The binder in this tutorial, a nanobody, covers a helical surface of an HRDC domain-containing protein from Lactococcus formosensis. Nonpolar side chains lie there alongside several negatively charged glutamates. All structures and binding outcomes described here come from computation, not measurement.

Target sequence: MNRGLLKMRRLSGGCFAFGLSGDGLAHLLNPKPLLAQPPEFSRADILRFEQELTLFEQLRVWRSHATRRLRERYLGLQVFEVATNFILKRIAHERPHTMEDLDDYGLSEEVLKNYGKEILELIHEAD

Starting nanobody: DVQLQASGGGSVQAGGSLRLSCVASQNIANIFRLGWYRQVPGSQRERVALILGDVPFYAGSVEGRFTISRDNAKNSIYLQMNNLKPEDSAVYYCRAADGDTYWGQGTQVTVSS

Predicted starting complex, target first:
């Protein structure tokens, strides 16, 4: 084990720099597995990840619900037009707590006006 | 304005079952978020089960033992509680939320060893 050691979870990501004076030149860029251990996640990290996945699932259920309601006015509306999975994953991860914060995620004014409070309630109860 | 009436609480020995009911004064078919919460004196109210539309979610401590459901035709929300433990003793409250939030009056559940 040495300086320039690479984490096995970073299969190819252990390579980051070549420098003539760089320590870990070949060792950082070409790991040799002598004894590999995965990174340990704390109990708090695991819990936070599980809460994030649960909130994402709740947001997907909300999106289906909102899309059905909005189809009464917008024939043929698709779920991704209400909110993309990317937006929902960002919300689940970052957990915006105010309408002002939520406004920065790319949801339309129609969605924010009609469902912003509902989204915030889901976020609040996920804590 | 939605009024909720909770019932079905009582005393039961550990391992037993109870079914809680919550009847709403208005049609709940369009209420997206319904839930059951519980509170032990001196503690904050905690969420036990949530149903979003027809999709249920549970606290880890009750998953596999409790089942939330809704019957829109009867304007009712249910919580089937199986394999009850003394730690489940609390006042249980139903909740309906759709912009505004409404709470039932609570029903006591007491589980003895």

Residues are numbered sequentially along each chain, without an antibody numbering scheme. Each variant is built on and compared with the baseline, the best design so far, beginning with the starting nanobody.

What happens when the binder takes F32W in CDR1 and D98Y in CDR3? The pair is strongly disfavored by the calculation. Binder F32 rests against target V61, W62, H65 and E118, while binder D98 forms a salt bridge with target R69 and sits near the like-charged E118. The variant cannot be placed reliably on the target. Extra bulk or the loss of the charge pair could be responsible.

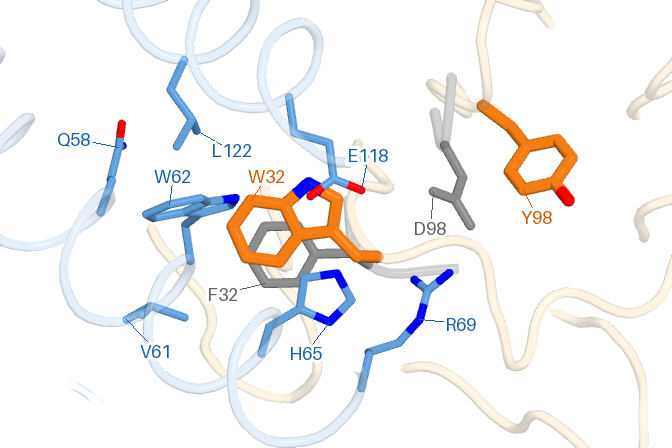
F32W and D98Y near target V61, W62, H65, R69 and E118, with old side chains gray, new ones orange and target residues blue. Each close-up shows one of several predicted models, with close polar atoms joined by dashes; only those that persist from model to model count as bonds in the text.

How does the binder fare with F32Y and, in CDR2, F57Y? It comes out far behind in the prediction. Binder F57 lies against target E57 and Q58. Each replacement adds only a hydroxyl, yet the binding geometry becomes uncertain. A hydroxyl needs room and a hydrogen-bond partner, which one or both sites may supply poorly.

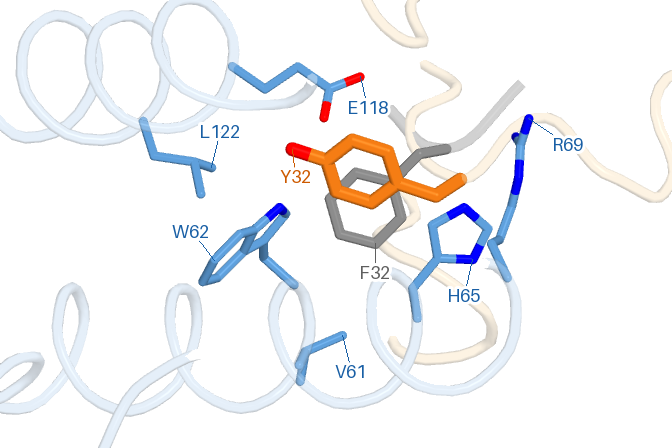
F32Y beside target V61, W62, H65 and E118.

What about R95Y with A97G, both in CDR3? This variant is a better predicted binder and becomes the baseline. Binder R95 had salt bridges to target E121 and E125, whereas tyrosine only grazes E125, and the hydrogen bond from binder Y37 to E125 disappears. Position 97 goes from no steady contact to brushing target E118, and binder G99 gains a backbone hydrogen bond to that glutamate. Glycine may let the loop settle differently, though this pair cannot separate the two effects.

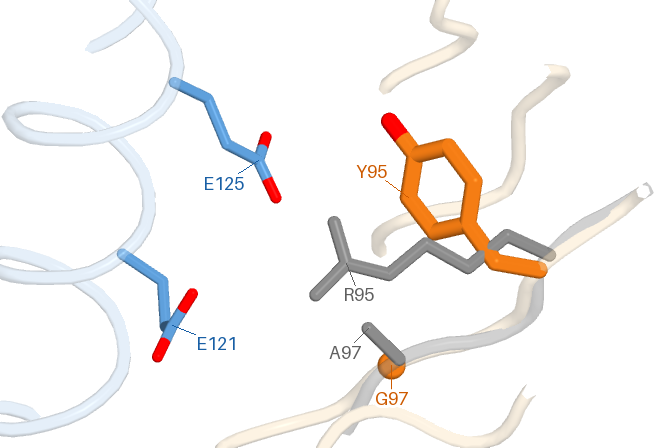
R95Y and A97G near target E121 and E125.

What does G97R do in the same loop? It is predicted to be very damaging. The glycine sat just within reach of target E118, and with arginine no dependable complex emerges. A positive charge looks suited to this acidic surface, but the loop may need the small size or flexibility of glycine.

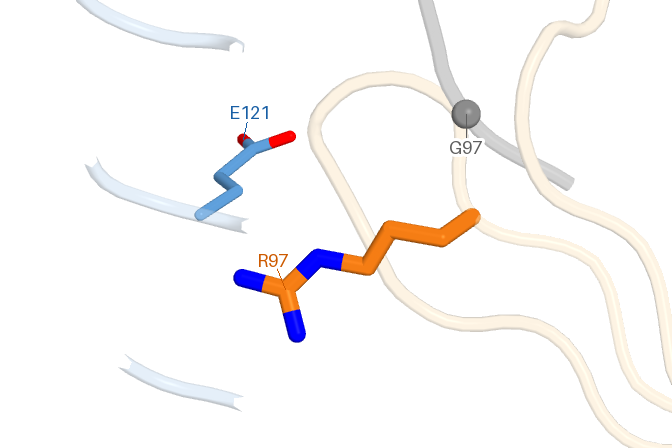
G97R near target E121.

How does the binder respond to L50V in CDR2? The replacement is favored by the calculation and is carried forward. Leucine lightly touched target Q58 and E125, and the shorter valine keeps only the light touch on Q58. Drawing a nonpolar group back from a carboxylate might help, but these faint contacts do not really explain the gain.

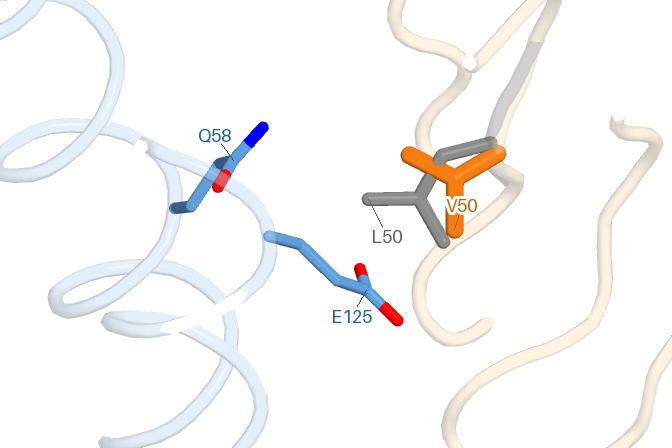
L50V near target Q58 and E125.

Next, what comes of R33L in CDR1 with G53S in CDR2? The result is a much poorer predicted binder. In the current baseline, binder R33 lies along target E118, E121 and L122 and forms salt bridges with E118 and E125, while binder G53 has no steady contact. The variant's position on the target is unresolved. Leucine cannot pair with glutamates, a plausible cause, although serine could also disturb its loop.

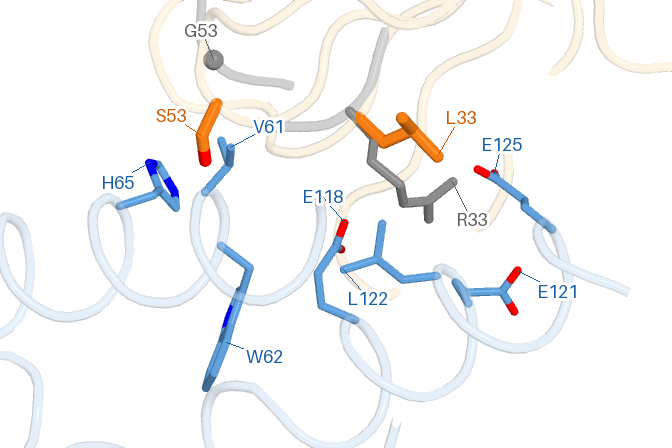
R33L and G53S overlaid on the earlier design's pose, with target V61, W62, E118, E121, L122 and E125.

What is the effect of G99Y in CDR3? It is expected to hurt badly. Binder G99 supplies the backbone hydrogen bond to target E118, and the tyrosine variant finds no well-defined placement. A large ring may prevent the close approach that a backbone contact requires.

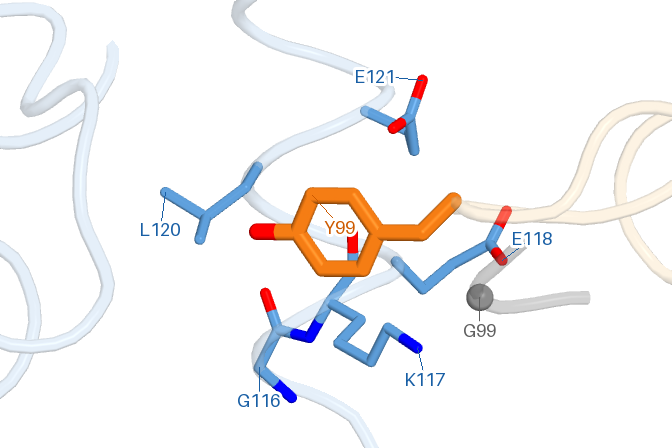
G99Y overlaid on the earlier design's pose, near target K117, E118 and E121.

And if R33L is paired with T101S in CDR3? The calculation strongly disfavors the combination. The salt bridges of binder R33 are no longer possible, and binder T101, which hydrogen-bonds to target E121, keeps its hydroxyl but loses a methyl. The modelled complex is unreliable. Since serine is the milder change and both R33L variants fall behind, suspicion rests on a nonpolar leucine among glutamates, although it is never tested alone.

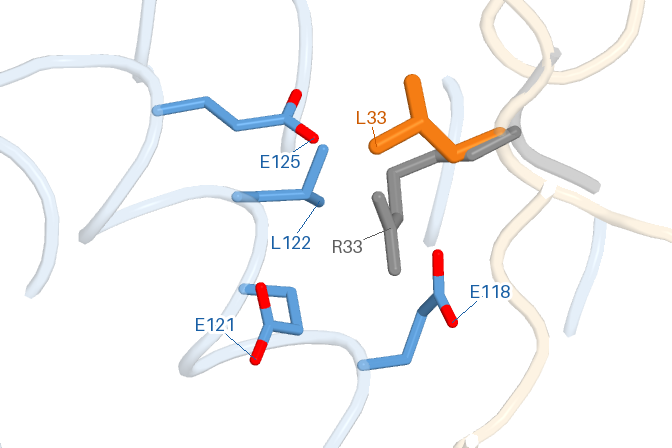
R33L overlaid on the earlier design's pose, among target E118, E121, L122 and E125.

Where does F57I leave the binder? Far behind the baseline in the prediction. The ring of binder F57 now spans target E57, Q58 and V61, and isoleucine yields no convincing bound arrangement. Both side chains are hydrophobic, so the broad, flat shape of phenylalanine probably matters.

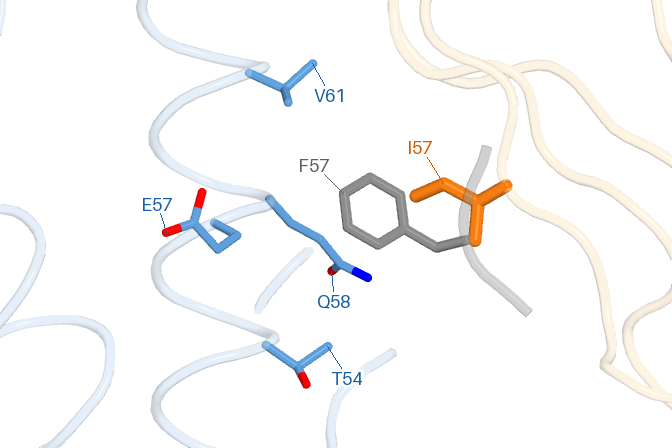
F57I beside target T54, E57, Q58 and V61.

What about L52F, also in CDR2? It is predicted to be highly damaging. Binder L52 nestles against target Q58 and L122, and with phenylalanine the binder's location becomes uncertain. This spot may fit a medium aliphatic side chain but lack room for a rigid ring.

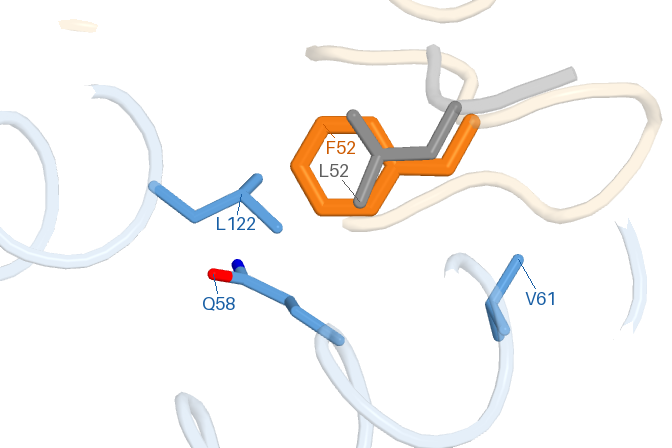
L52F near target Q58, V61 and L122.

How does G99T compare with the baseline? It is a far poorer predicted binder. Threonine leans on target K117, but the backbone hydrogen bond to target E118 is gone. Binder R33 also loses its contact and salt bridge with E118, and binder D100 its salt bridge with K117. Taken with G99Y, this suggests that a side chain here displaces the loop and disturbs its neighbors.

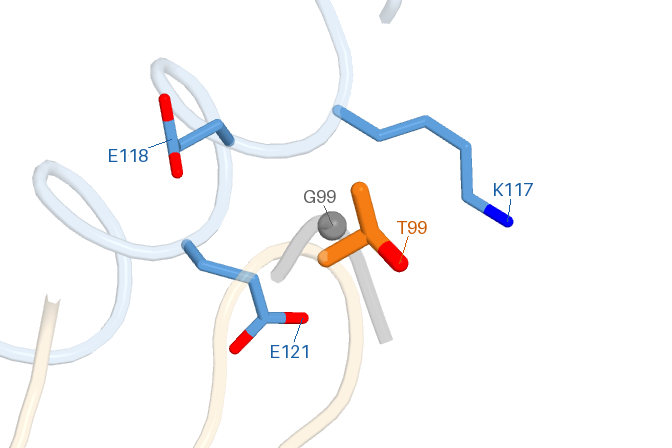
G99T near target K117, E118 and E121.

What happens when Y95R restores the original residue in CDR3? The reversal is disfavored by the calculation. Tyrosine lay against target E125, whereas arginine forms salt bridges with E121 and E125, and binder Y37 regains its hydrogen bond to E125. However, binder R33 and G99 both lose their hold on target E118. The arginines at 33 and 95 may compete for the same acidic patch, so that new salt bridges come at the expense of existing contacts.

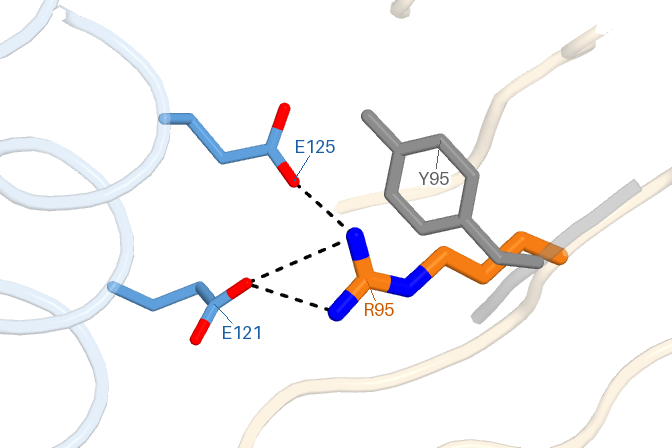
Y95R beside target E121 and E125.

What if Y95R is combined with R33N? This variant comes out ahead in the prediction and becomes the baseline. Binder N33 trades the arginine's broad contacts and salt bridges for a hydrogen bond to target E125. Binder R95 lies along target E121 and pairs with E121 and E125, while G99 again loses its bond to E118. Because Y95R alone falls behind, R33N makes the difference in this setting. A short, neutral, polar side chain plausibly engages the acidic patch without crowding or repelling R95.

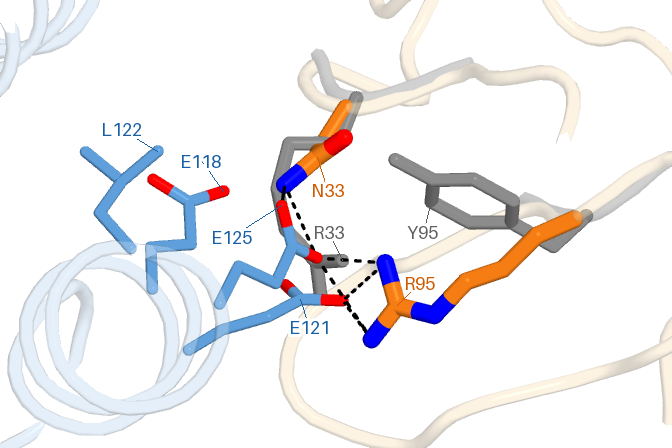
R33N and Y95R among target E118, E121, L122 and E125.

How do F32P in CDR1 and V55T in CDR2 perform together? They are expected to hurt severely. Binder F32 covers target V61, W62, H65 and E118, and binder V55 also meets V61. No trustworthy complex is found for the variant. Proline removes the aromatic ring and constrains the backbone, while threonine puts a hydroxyl by a nonpolar partner, so either could be the cause.

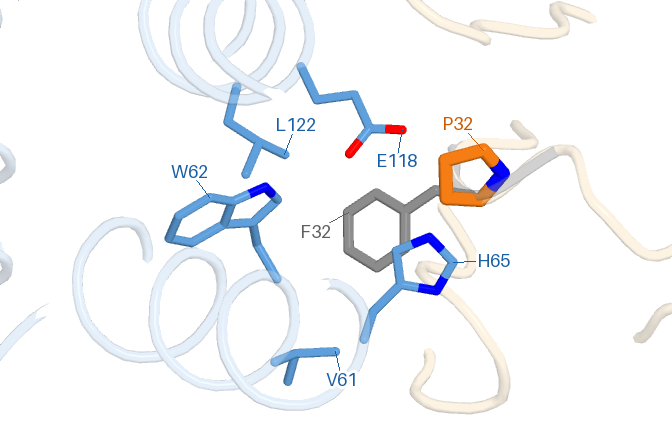
F32P overlaid on the earlier design's pose, near target V61, W62, H65 and E118.

What follows from N30Q with F32S, both in CDR1? The variant is a much poorer predicted binder, with no settled position on the target. Binder N30 only skims target R69, so lengthening it seems the smaller change. Serine at 32 would leave target V61, W62 and H65 largely uncovered, the likelier explanation.

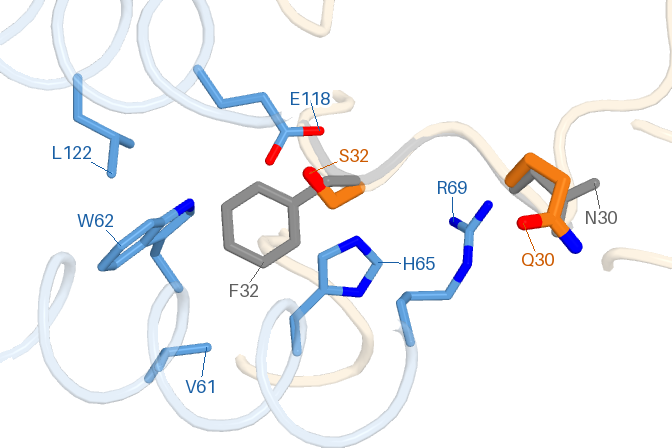
F32S and N30Q overlaid on the earlier design's pose, near target V61, W62, H65 and R69.

What about F57V together with D100V in CDR3? The pair falls far behind in the prediction and leaves the binding geometry in doubt. Binder D100 makes only glancing contact with target K117 and E121, whereas binder F57 lies across E57, Q58 and V61. Valine offers even less surface than isoleucine at 57, which fits the earlier result, though D100V may contribute.

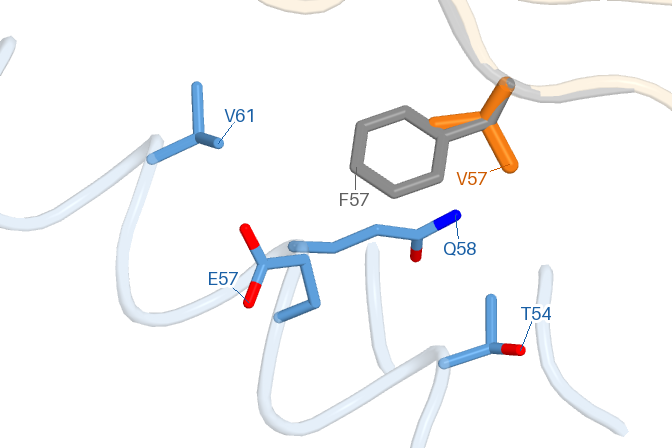
F57V overlaid on the earlier design's pose, beside target T54, E57, Q58 and V61.

How does the binder do with F32Q and F57H? These replacements are strongly disfavored by the calculation, and the variant cannot be positioned with assurance. Both phenylalanines touch target V61, and both give way to more polar residues. Histidine keeps a flat ring and glutamine some length, but together they apparently cannot reproduce that nonpolar cover.

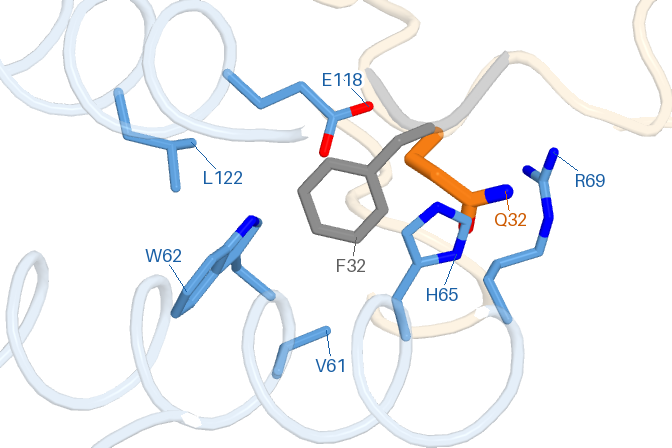
F32Q overlaid on the earlier design's pose, near target V61, W62, H65 and E118.

What results from F32Y with G97P? The combination is predicted to be very damaging. In this baseline, binder G97 grazes target E121 and F32 keeps its usual partners, but the variant has no clear bound arrangement. Proline may lock CDR3 into an unsuitable shape, and the tyrosine hydroxyl may add a cost of its own.

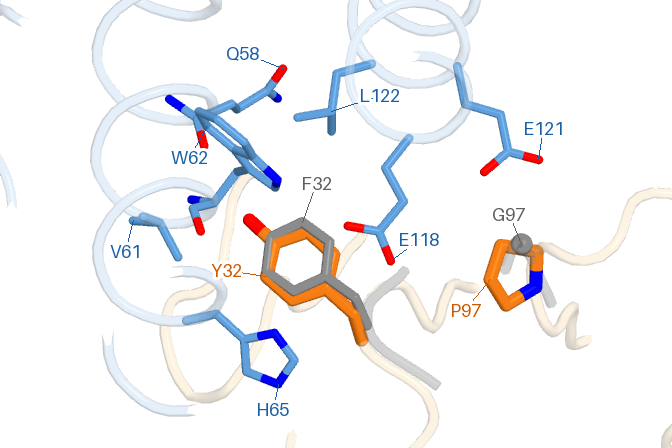
F32Y and G97P near target V61, W62, H65, E118 and E121.

And what about F32Y with G97A? It comes out far behind in the prediction. Binder Y32 still lies against target V61, W62 and H65 and adds a hydrogen bond to the W62 backbone, but loses the contact with E118. Alanine grazes target E121 just as glycine did. The contacts do not readily explain so large a drop, and the replacements are not separated, but a new hydrogen bond evidently does not guarantee a better prediction.

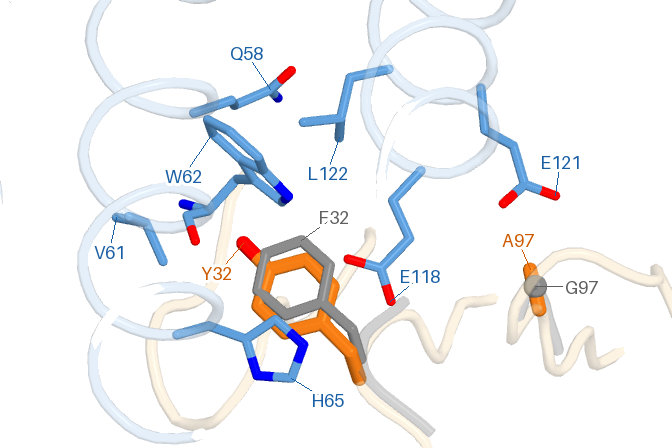
F32Y and G97A near target V61, W62, H65, E118 and E121.

The best design overall is the baseline reached with R33N and Y95R. Position 95 is back to its original arginine, so the net replacements are R33N, L50V and A97G. It is a far better predicted binder than the starting nanobody, and its interface is modelled with confidence.

Final nanobody: DVQLQASGGGSVQAGGSLRLSCVASQNIANIFNLGWYRQVPGSQRERVAVILGDVPFYAGSVEGRFTISRDNAKNSIYLQMNNLKPEDSAVYYCRAGDGDTYWGQGTQVTVSS

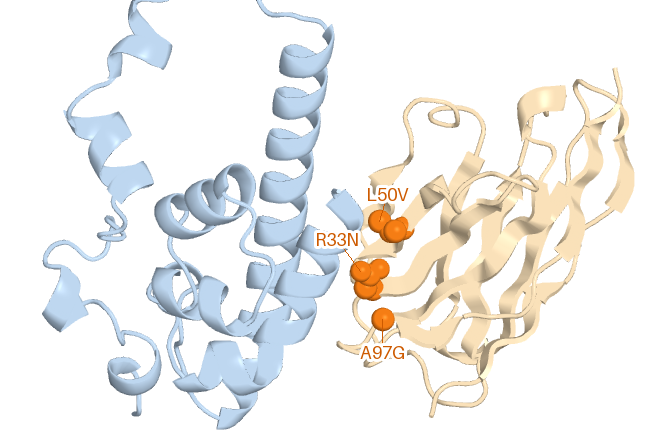
The whole final complex, with the target pale blue, the binder pale orange and side chains that differ from the start as orange spheres.

For this target, the predictions favor a closely fitted nonpolar patch beside a polar one. Binder F32 covers target V61, W62 and H65, and binder F57 lies across target E57, Q58 and V61. Every variant that changes either phenylalanine falls far behind, although only F57I tests such a change alone. Between them, the aliphatic binder residues L52 and V55 meet target Q58, L122 and V61, and valine is preferred to leucine at binder position 50.

Against target E121 and E125, the predictions favor binder R95 supported by a neutral hydrogen-bond donor, N33, with framework R47 also forming a salt bridge to E125. They favor glycine at binder positions 97 and 99, probably to let CDR3 lie close to the target. The choices they argue against are side chains at those glycines, a ring at 52, replacing either phenylalanine, arginine at both 33 and 95 and, less certainly, leucine at 33.